The starting design was a 63-residue minibinder that lay against its target, a helix-turn-helix transcriptional regulator from Gammaproteobacteria, using two helices. All structures and outcomes described here were computed, so they are predictions of binding and not measurements.

Target sequence: MSSVHDYHQDIIDELIRWIAQQHDKTITTAIVAERAGFSHWHMQRIFKQRTGITLGRYIKNIRLGKAVFELIKGNETVIIIALQYGYESQQTFTRAIKSYTGLSPGVIKRLPNEQKMSLLEWVLNQNSQ

Starting binder: QLMLLYKTLLSLRKKIKKKMREEGATMYTEEYDALLESMIEDSEKDLAEQERRNKNGGSPKNQ

Predicted starting complex, target first:
């Protein structure tokens, strides 16, 4: 018979993959908790227990990482990317990206390809240890 | 540019898959792999769209 701990691990593992696979959504902690069938508070507690970080921080990091990926691709303007990722303004988005990467969105888009690839690798490793 | 990005993503995925085979999957390697999968899918869509635009942009001019 599986323990409550094993049950929570299965749900959290599924959620991790689901959150990472979502495109351009403004996912909130409440939405994730509802999908998992837990109260918001309970979800955040078991997620932190399993992963070592809060659900909110995980979602924020995934969204910012995907936004950096969009900047590296260079197919969209900064304002469009900001709106796609739920930021109310380009200024707010710029502050978030700069806080996250140390670079403004404009600088990221103009990086030489080698530096863009290094930044991508850094993004992919942010919560992996 | 897009092709270089795509090839980089594929290379990173090969490395993480090798690590998972040799050392066993962990929650962190699974997170890494899932994010890579999402980015690879997006890159494939972008490359397909770029090819479509290139074909349309190559239309001959008639005068």
């Amino acid at each position: 018979m599986s323990s409550v701990h094993d049950y929570h691990q299965d749900i959290i593992d599924e959620l991790i993959r689901w959150i990472a696979q979502q495109h351009d959504k403004t996912i909130t902690t409440a939405i994730v908790a509802e999908r998992a069938g837990f109260s918001h508070w309970h979800m955040q507690r078991i997620f932190k227990q399993r992963t070592g970080i809060t659900l909110g921080r995980y979602i924020k990091n995934i969204r910012l990482g995907k936004a950096v990926f969009e900047l590296i691709k260079g197919n969209e303007t900064v304002i469009i990317i900001a709106l796609q990722y739920g930021y109310e303004s380009q200024q707010t988005f710029t502050r978030a990206i700069k806080s996250y990467t140390g670079l403004s969105p404009g600088v990221i888009k103009r990086l030489p390809n080698e530096q863009k690839m290094s930044l991508l690798e850094w993004v992919l490793n942010q919560n992996s240890q | 540019q897009l092709m270089l990005l795509y090839k980089t993503l594929l290379s990173l995925r090969k490395k993480i898959k090798k690590k998972m085979r040799e050392e066993g999957a962990t929650m962190y390697t699974e997170e890494y792999d899932a994010l890579l999968e999402s980015m690879i899918e997006d890159s494939e869509k972008d490359l397909a769209e770029q090819e479509r635009r290139n074909k349309n942009g190559g239309s001959p001019k008639n005068q």

The binder's first helix set L5, T8, L9 and L12 against a surface that included target F69, M117, L120 and E121. Its second helix ran from M27 and E31, beside target I16, through L35, L36 and M39, on target L124, to D46, which paired with target K73. In each step, replacements were made in the parent, meaning the best binder up to that point.

## Step 1: L5V

Predicted affinity was higher with L5V, which became the parent. In the first helix, leucine had touched target F69, I72, K73 and M117, whereas valine rested mainly on M117. Elsewhere, binder E31 gained a hydrogen bond to target Y58, and binder E37 lost its salt bridge to target R17. The smaller side chain may have let the whole binder settle differently, since its own contacts did not explain the gain.

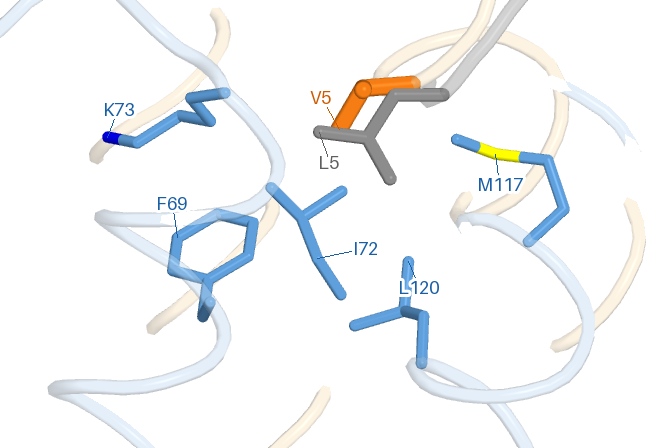
L5V beside target F69, I72, K73 and M117, with the old side chain in gray, the new one in orange and target residues in blue. In every panel, a dashed line is a polar contact in that particular model; the text follows the consensus of the predictions, so the two can differ.

## Step 2: Q1N, L2E, E31L, S38L

Together, Q1N, L2E, E31L and S38L were predicted to impair binding severely, and the parent was kept. The variant could not be placed reliably on the target. In the parent, Q1 and L2 had contacted the region around target K73, while E31 and S38 had hydrogen-bonded to target Y58 and K66, respectively. Leucine side chains cannot make those bonds, but no single replacement could be blamed.

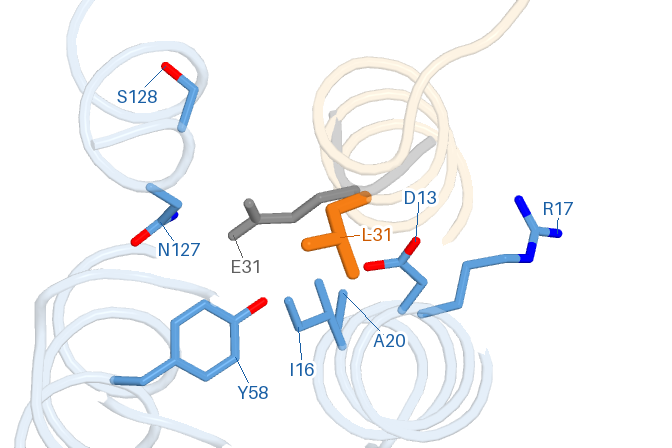
E31L near target I16, Y58 and N127, with the variant laid onto the parent's pose.

## Step 3: S43D

The single replacement S43D was predicted to be strongly deleterious and was dropped. Binder S43, in the second helix, had only grazed target F69 and K73, yet the variant had no dependable bound arrangement. A charge near the phenyl ring may have been costly to desolvate, though such light contacts hardly explained so large a loss.

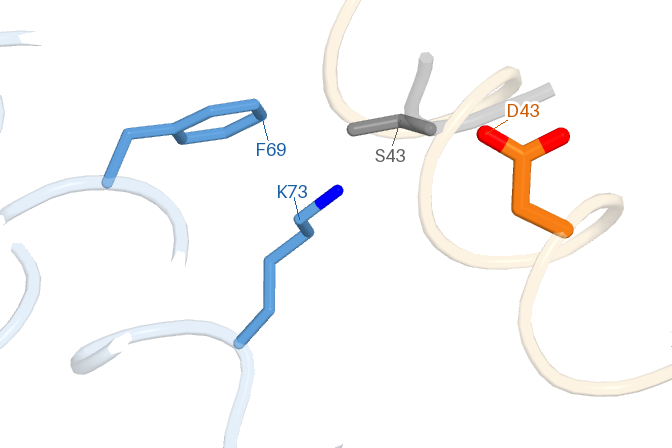
S43D superimposed on the parent's pose, next to target F69 and K73.

## Step 4: E31R

E31R was predicted to boost binding greatly and was carried forward. Glutamate had lain against target I16, Y58 and N127, with a hydrogen bond to Y58. Arginine kept the packing on I16 and Y58, added target I53 and S128, and hydrogen-bonded to the backbone of target T51, S128 and Q129. Its long aliphatic stem probably suited the nonpolar patch, while its tip could donate bonds to backbone carbonyls, as a carboxylate cannot.

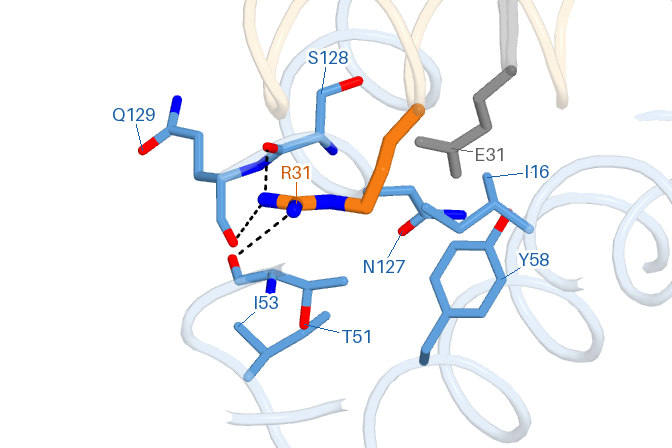
E31R among target I16, T51, I53, Y58, S128 and Q129.

## Step 5: L2T

L2T was predicted to be neutral, so the parent stood. Near the start of the first helix, leucine had leaned on target K73, while threonine found no lasting partner. That peripheral contact apparently contributed little.

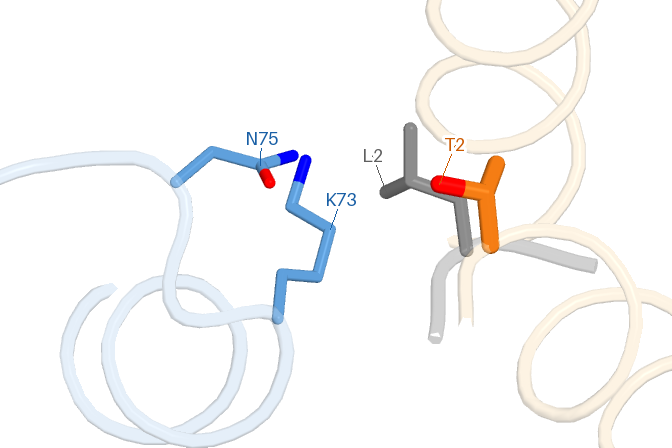
L2T with target K73 and N75.

## Step 6: L12M, Y32L, A34E, M39V

With L12M, Y32L, A34E and M39V, predicted affinity was much lower, and none was kept. Binder M12 added a contact with target L124, but L32 lost the tyrosine's packing on target N125 and S128. Binder E34 no longer touched target I16, and V39 retained target F69 without reaching L120 or L124. Thinner packing in the hydrophobic center was a plausible cause, although the four effects could not be separated.

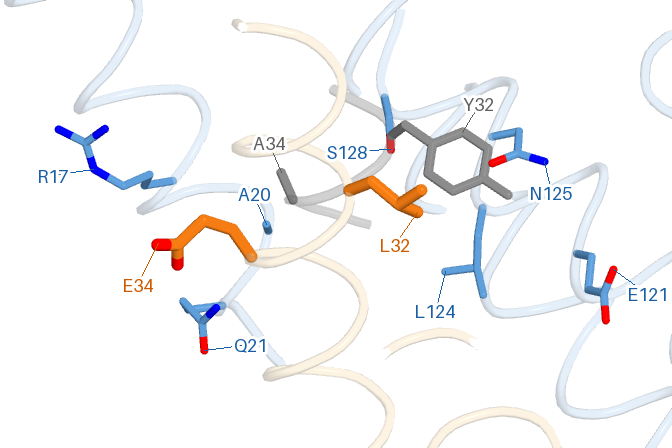
Y32L and A34E with target R17, Q21, L124, N125 and S128.

## Step 7: L2H, L35D, E37K, S38N

The set L2H, L35D, E37K and S38N was predicted to diminish binding sharply and was discarded. No credible complex emerged, leaving only the parent's contacts as a guide. There, L2 had touched target K73, L35 had nestled among target I62, K66, L124 and N127, E37 had paired with target R17, and S38 had bonded to target A20 and K66. Burying an aspartate and facing an arginine with a lysine could both have contributed.

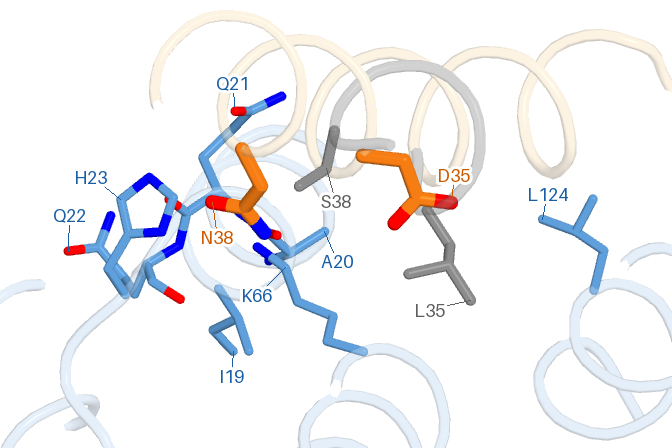
L35D and S38N laid onto the parent's pose, near target A20, Q21, K66 and L124.

## Step 8: Y28F

Y28F left predicted affinity about the same and was not adopted. Tyrosine had hydrogen-bonded to target N125 and touched S128, while phenylalanine simply rested against both. The hydroxyl therefore seemed dispensable.

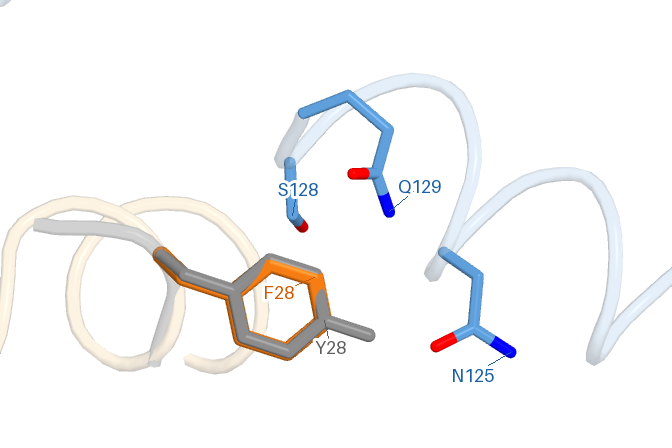
Y28F beside target N125, S128 and Q129.

## Step 9: Q1L, L9S, L36D, D42Q

Combining Q1L, L9S, L36D and D42Q was predicted to be highly deleterious, and the parent remained. The variant's position on the target was uncertain. Binder L9 had covered target F69 and L120, and binder L36 had covered target L124, so polar side chains there probably weakened the hydrophobic seam. The roles of Q1L at the fringe, and of D42Q, which removed the charge paired with target K66, were unresolved.

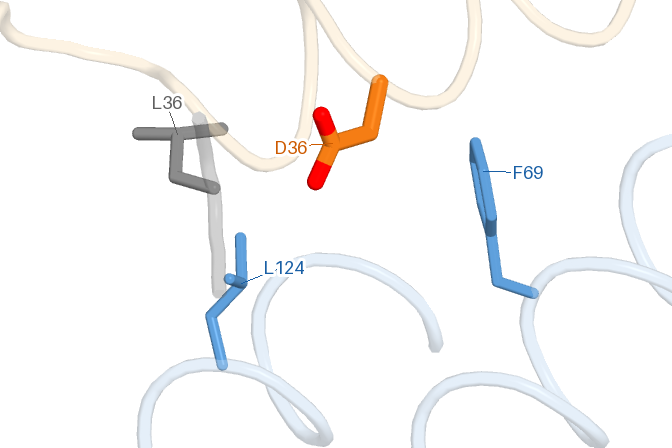
L36D overlaid on the parent's pose, with target F69 and L124.

## Step 10: A34Y

Predicted binding was essentially unchanged by A34Y, and alanine stayed. Both side chains lay against target I16 and R17, although binder M27 lost its own contact with I16 in the variant. The site evidently had room for a ring but offered no net reward for it.

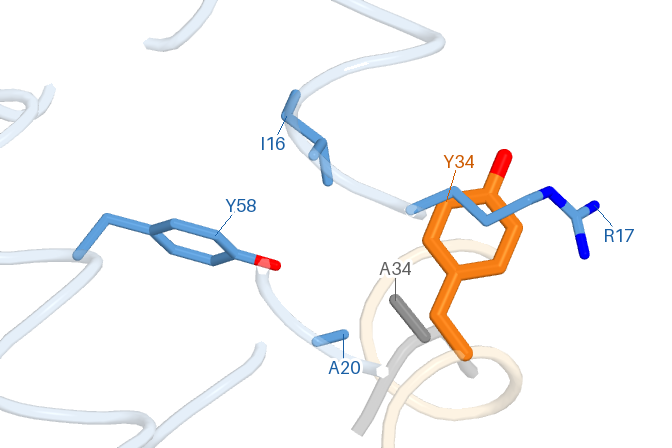
A34Y near target I16, R17, A20 and Y58.

## Step 11: Y28Q

Y28Q was predicted to be neutral, leaving the parent in place. Glutamine kept the contact with target S128 but not the hydrogen bond to N125, and binder Y32 lost its backbone bond to S128. Taken with Y28F, this suggested that position 28 needed neither the hydroxyl nor the ring.

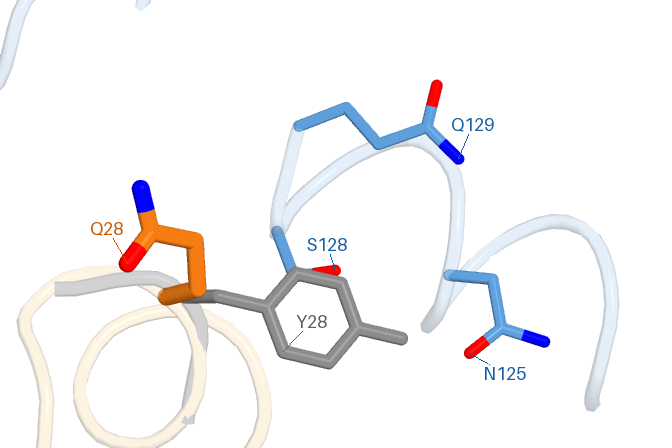
Y28Q alongside target N125, S128 and Q129.

## Step 12: L12R

Predicted affinity was far lower with L12R, which was rejected. Leucine in the first helix had packed against target E121. Arginine formed a salt bridge with E121 and a hydrogen bond to target N125, while binder Y28 lost its bond to N125. The new polar contacts may not have repaid the cost of desolvating a charge and giving up leucine's packing. An added salt bridge is no guarantee of a better interface.

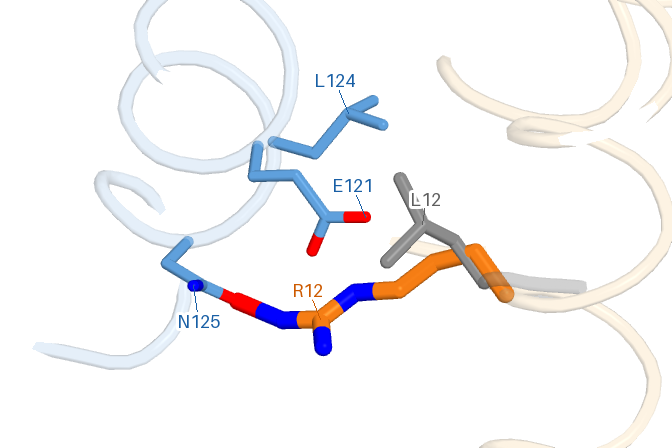
L12R with target E121, L124 and N125.

## Step 13: L2Q

L2Q made no appreciable difference to predicted affinity and was not retained. Leucine's contact with target K73 gave way to a glancing one with target N75. As with threonine, a polar side chain was tolerated at this edge.

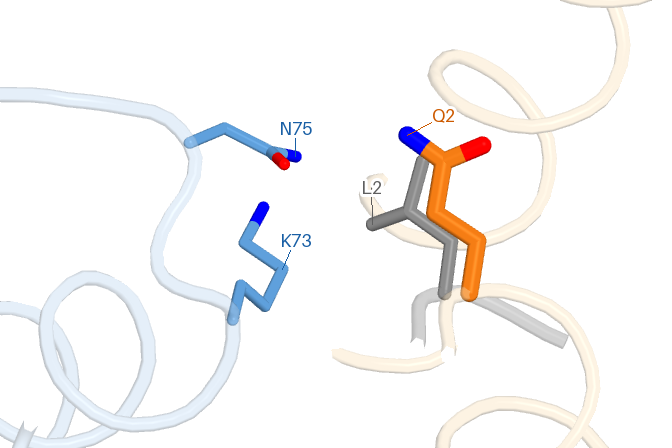
L2Q near target K73 and N75.

## Step 14: M27Q

M27Q was predicted neither to improve nor to impair binding, so methionine remained. Early in the second helix, it had touched target I16, R50 and T51. Glutamine kept the latter two and exchanged I16 for a hydrogen bond to target D13, perhaps an even trade.

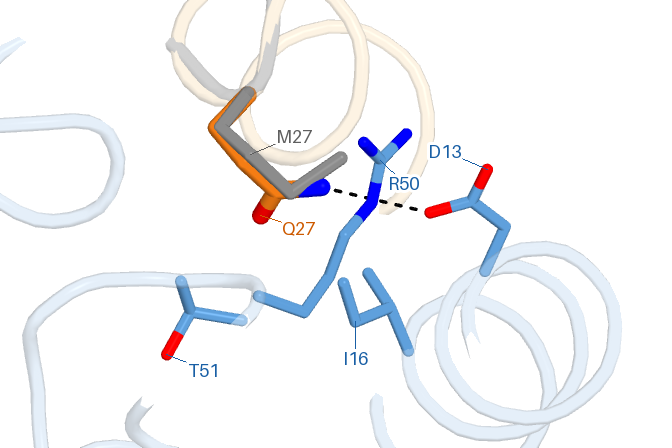
M27Q among target D13, I16, R50 and T51.

## Step 15: Q1M, Y28Q, R31M, D42I

The combination of Q1M, Y28Q, R31M and D42I was predicted to improve binding, and all four passed into the new parent. Binder M1 reached target K73, where glutamine had only brushed target N113, and Q28 stayed on target S128. Binder M31 gave up arginine's hydrogen bonds but packed against target I16, T51, Y58 and S128, with a backbone bond to N127.

Binder D42 had paired with target K66 while sitting close to the like-charged target E70, and isoleucine instead lay against target H23 and F69. Exchanging that mixed electrostatic setting for nonpolar packing may have helped. However, only Y28Q had been tested alone, with a neutral result, so the gain belonged to the group.

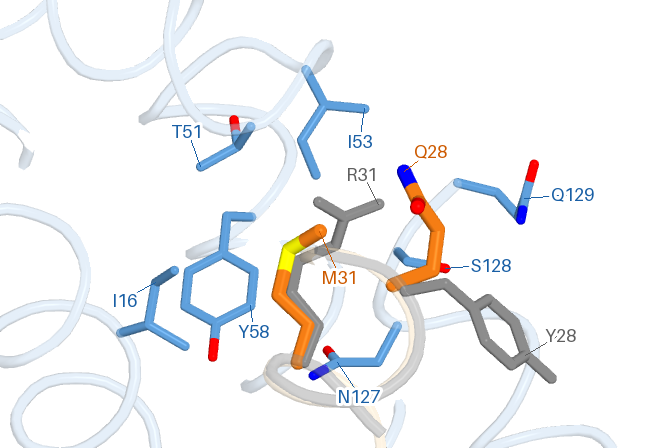
R31M and Y28Q with target I16, T51, Y58, N127 and S128.

## Step 16: L9V, Q28M, A34Q, E41Y

L9V, Q28M, A34Q and E41Y were jointly predicted to diminish binding greatly, and the parent was kept. Binder V9 held target F69 but lost L120, and Q34 held target R17 but lost I16. Binder M28 left target S128 and scarcely met N127, while Y41 gained target H23 in place of a faint contact with Q21. The lost hydrophobic contacts may have outweighed the additions, though no replacement was isolated.

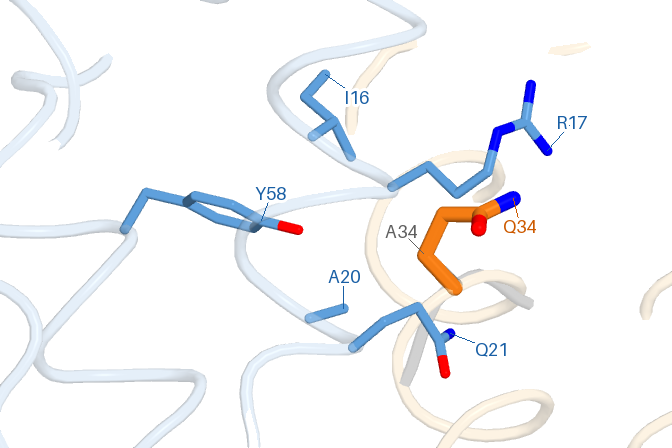
A34Q beside target I16, R17, A20 and Q21.

## Step 17: L35M

Predicted affinity held steady with L35M, and leucine was retained. Methionine preserved the contacts with target I62, L124 and N127 while losing K66. Another hydrophobic side chain of similar size apparently served about as well.

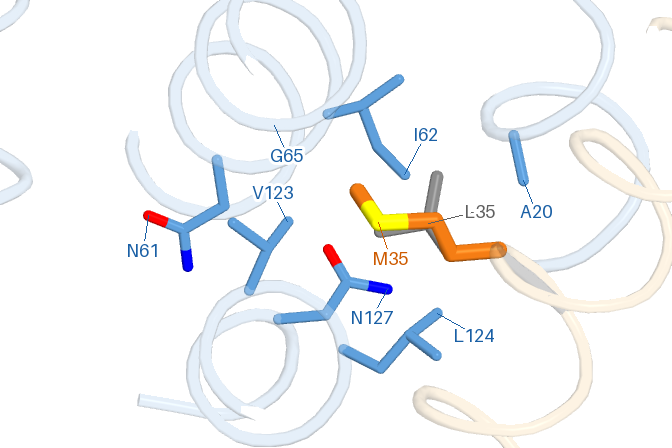
L35M among target I62, G65, L124 and N127.

## The resulting design

The best design came from step 15, and its predicted affinity was far higher than that of the start. It carried Q1M, L5V, Y28Q, E31M and D42I relative to the starting sequence, and its interface was modelled with confidence.

Final binder: MLMLVYKTLLSLRKKIKKKMREEGATMQTEMYDALLESMIEISEKDLAEQERRNKNGGSPKNQ

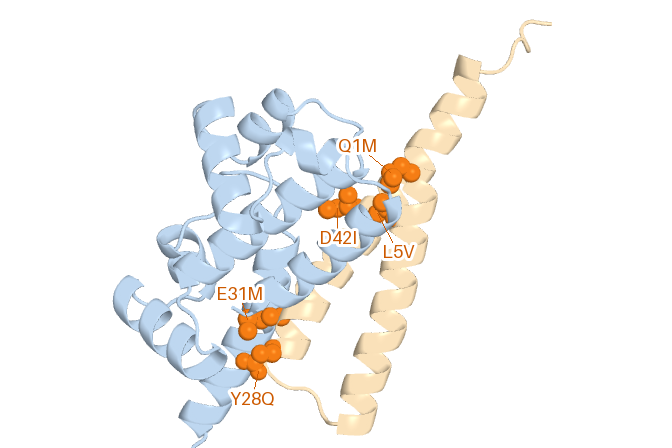
The whole final complex, with the target in pale blue, the binder in pale orange and side chains that differ from the start as orange spheres.

## What the predictions favored

The predictions favored a continuous hydrophobic face over target F69, M117, L120 and L124, supplied by binder V5, L9, Y32, L35, L36 and M39, with L12 alongside. Valine was preferred to leucine at position 5, and either leucine or methionine suited position 35. Position 31 did best with a long side chain lying across target I16 and Y58: arginine was beneficial alone, and methionine was part of the best combination. That combination also put isoleucine at position 42, against target H23 and F69.

Around this core, the best design kept acidic E30, D33 and E37 by target R17, S38 bonded to target A20 and K66, and D46 paired with target K73, although none was varied alone. Binder positions 2, 27, 28 and 34 tolerated the single replacements tried. The predictions disfavored arginine at position 12 and aspartate at position 43, along with combinations that shortened the core side chains at positions 9, 32 and 39 or put aspartate at 35 or 36.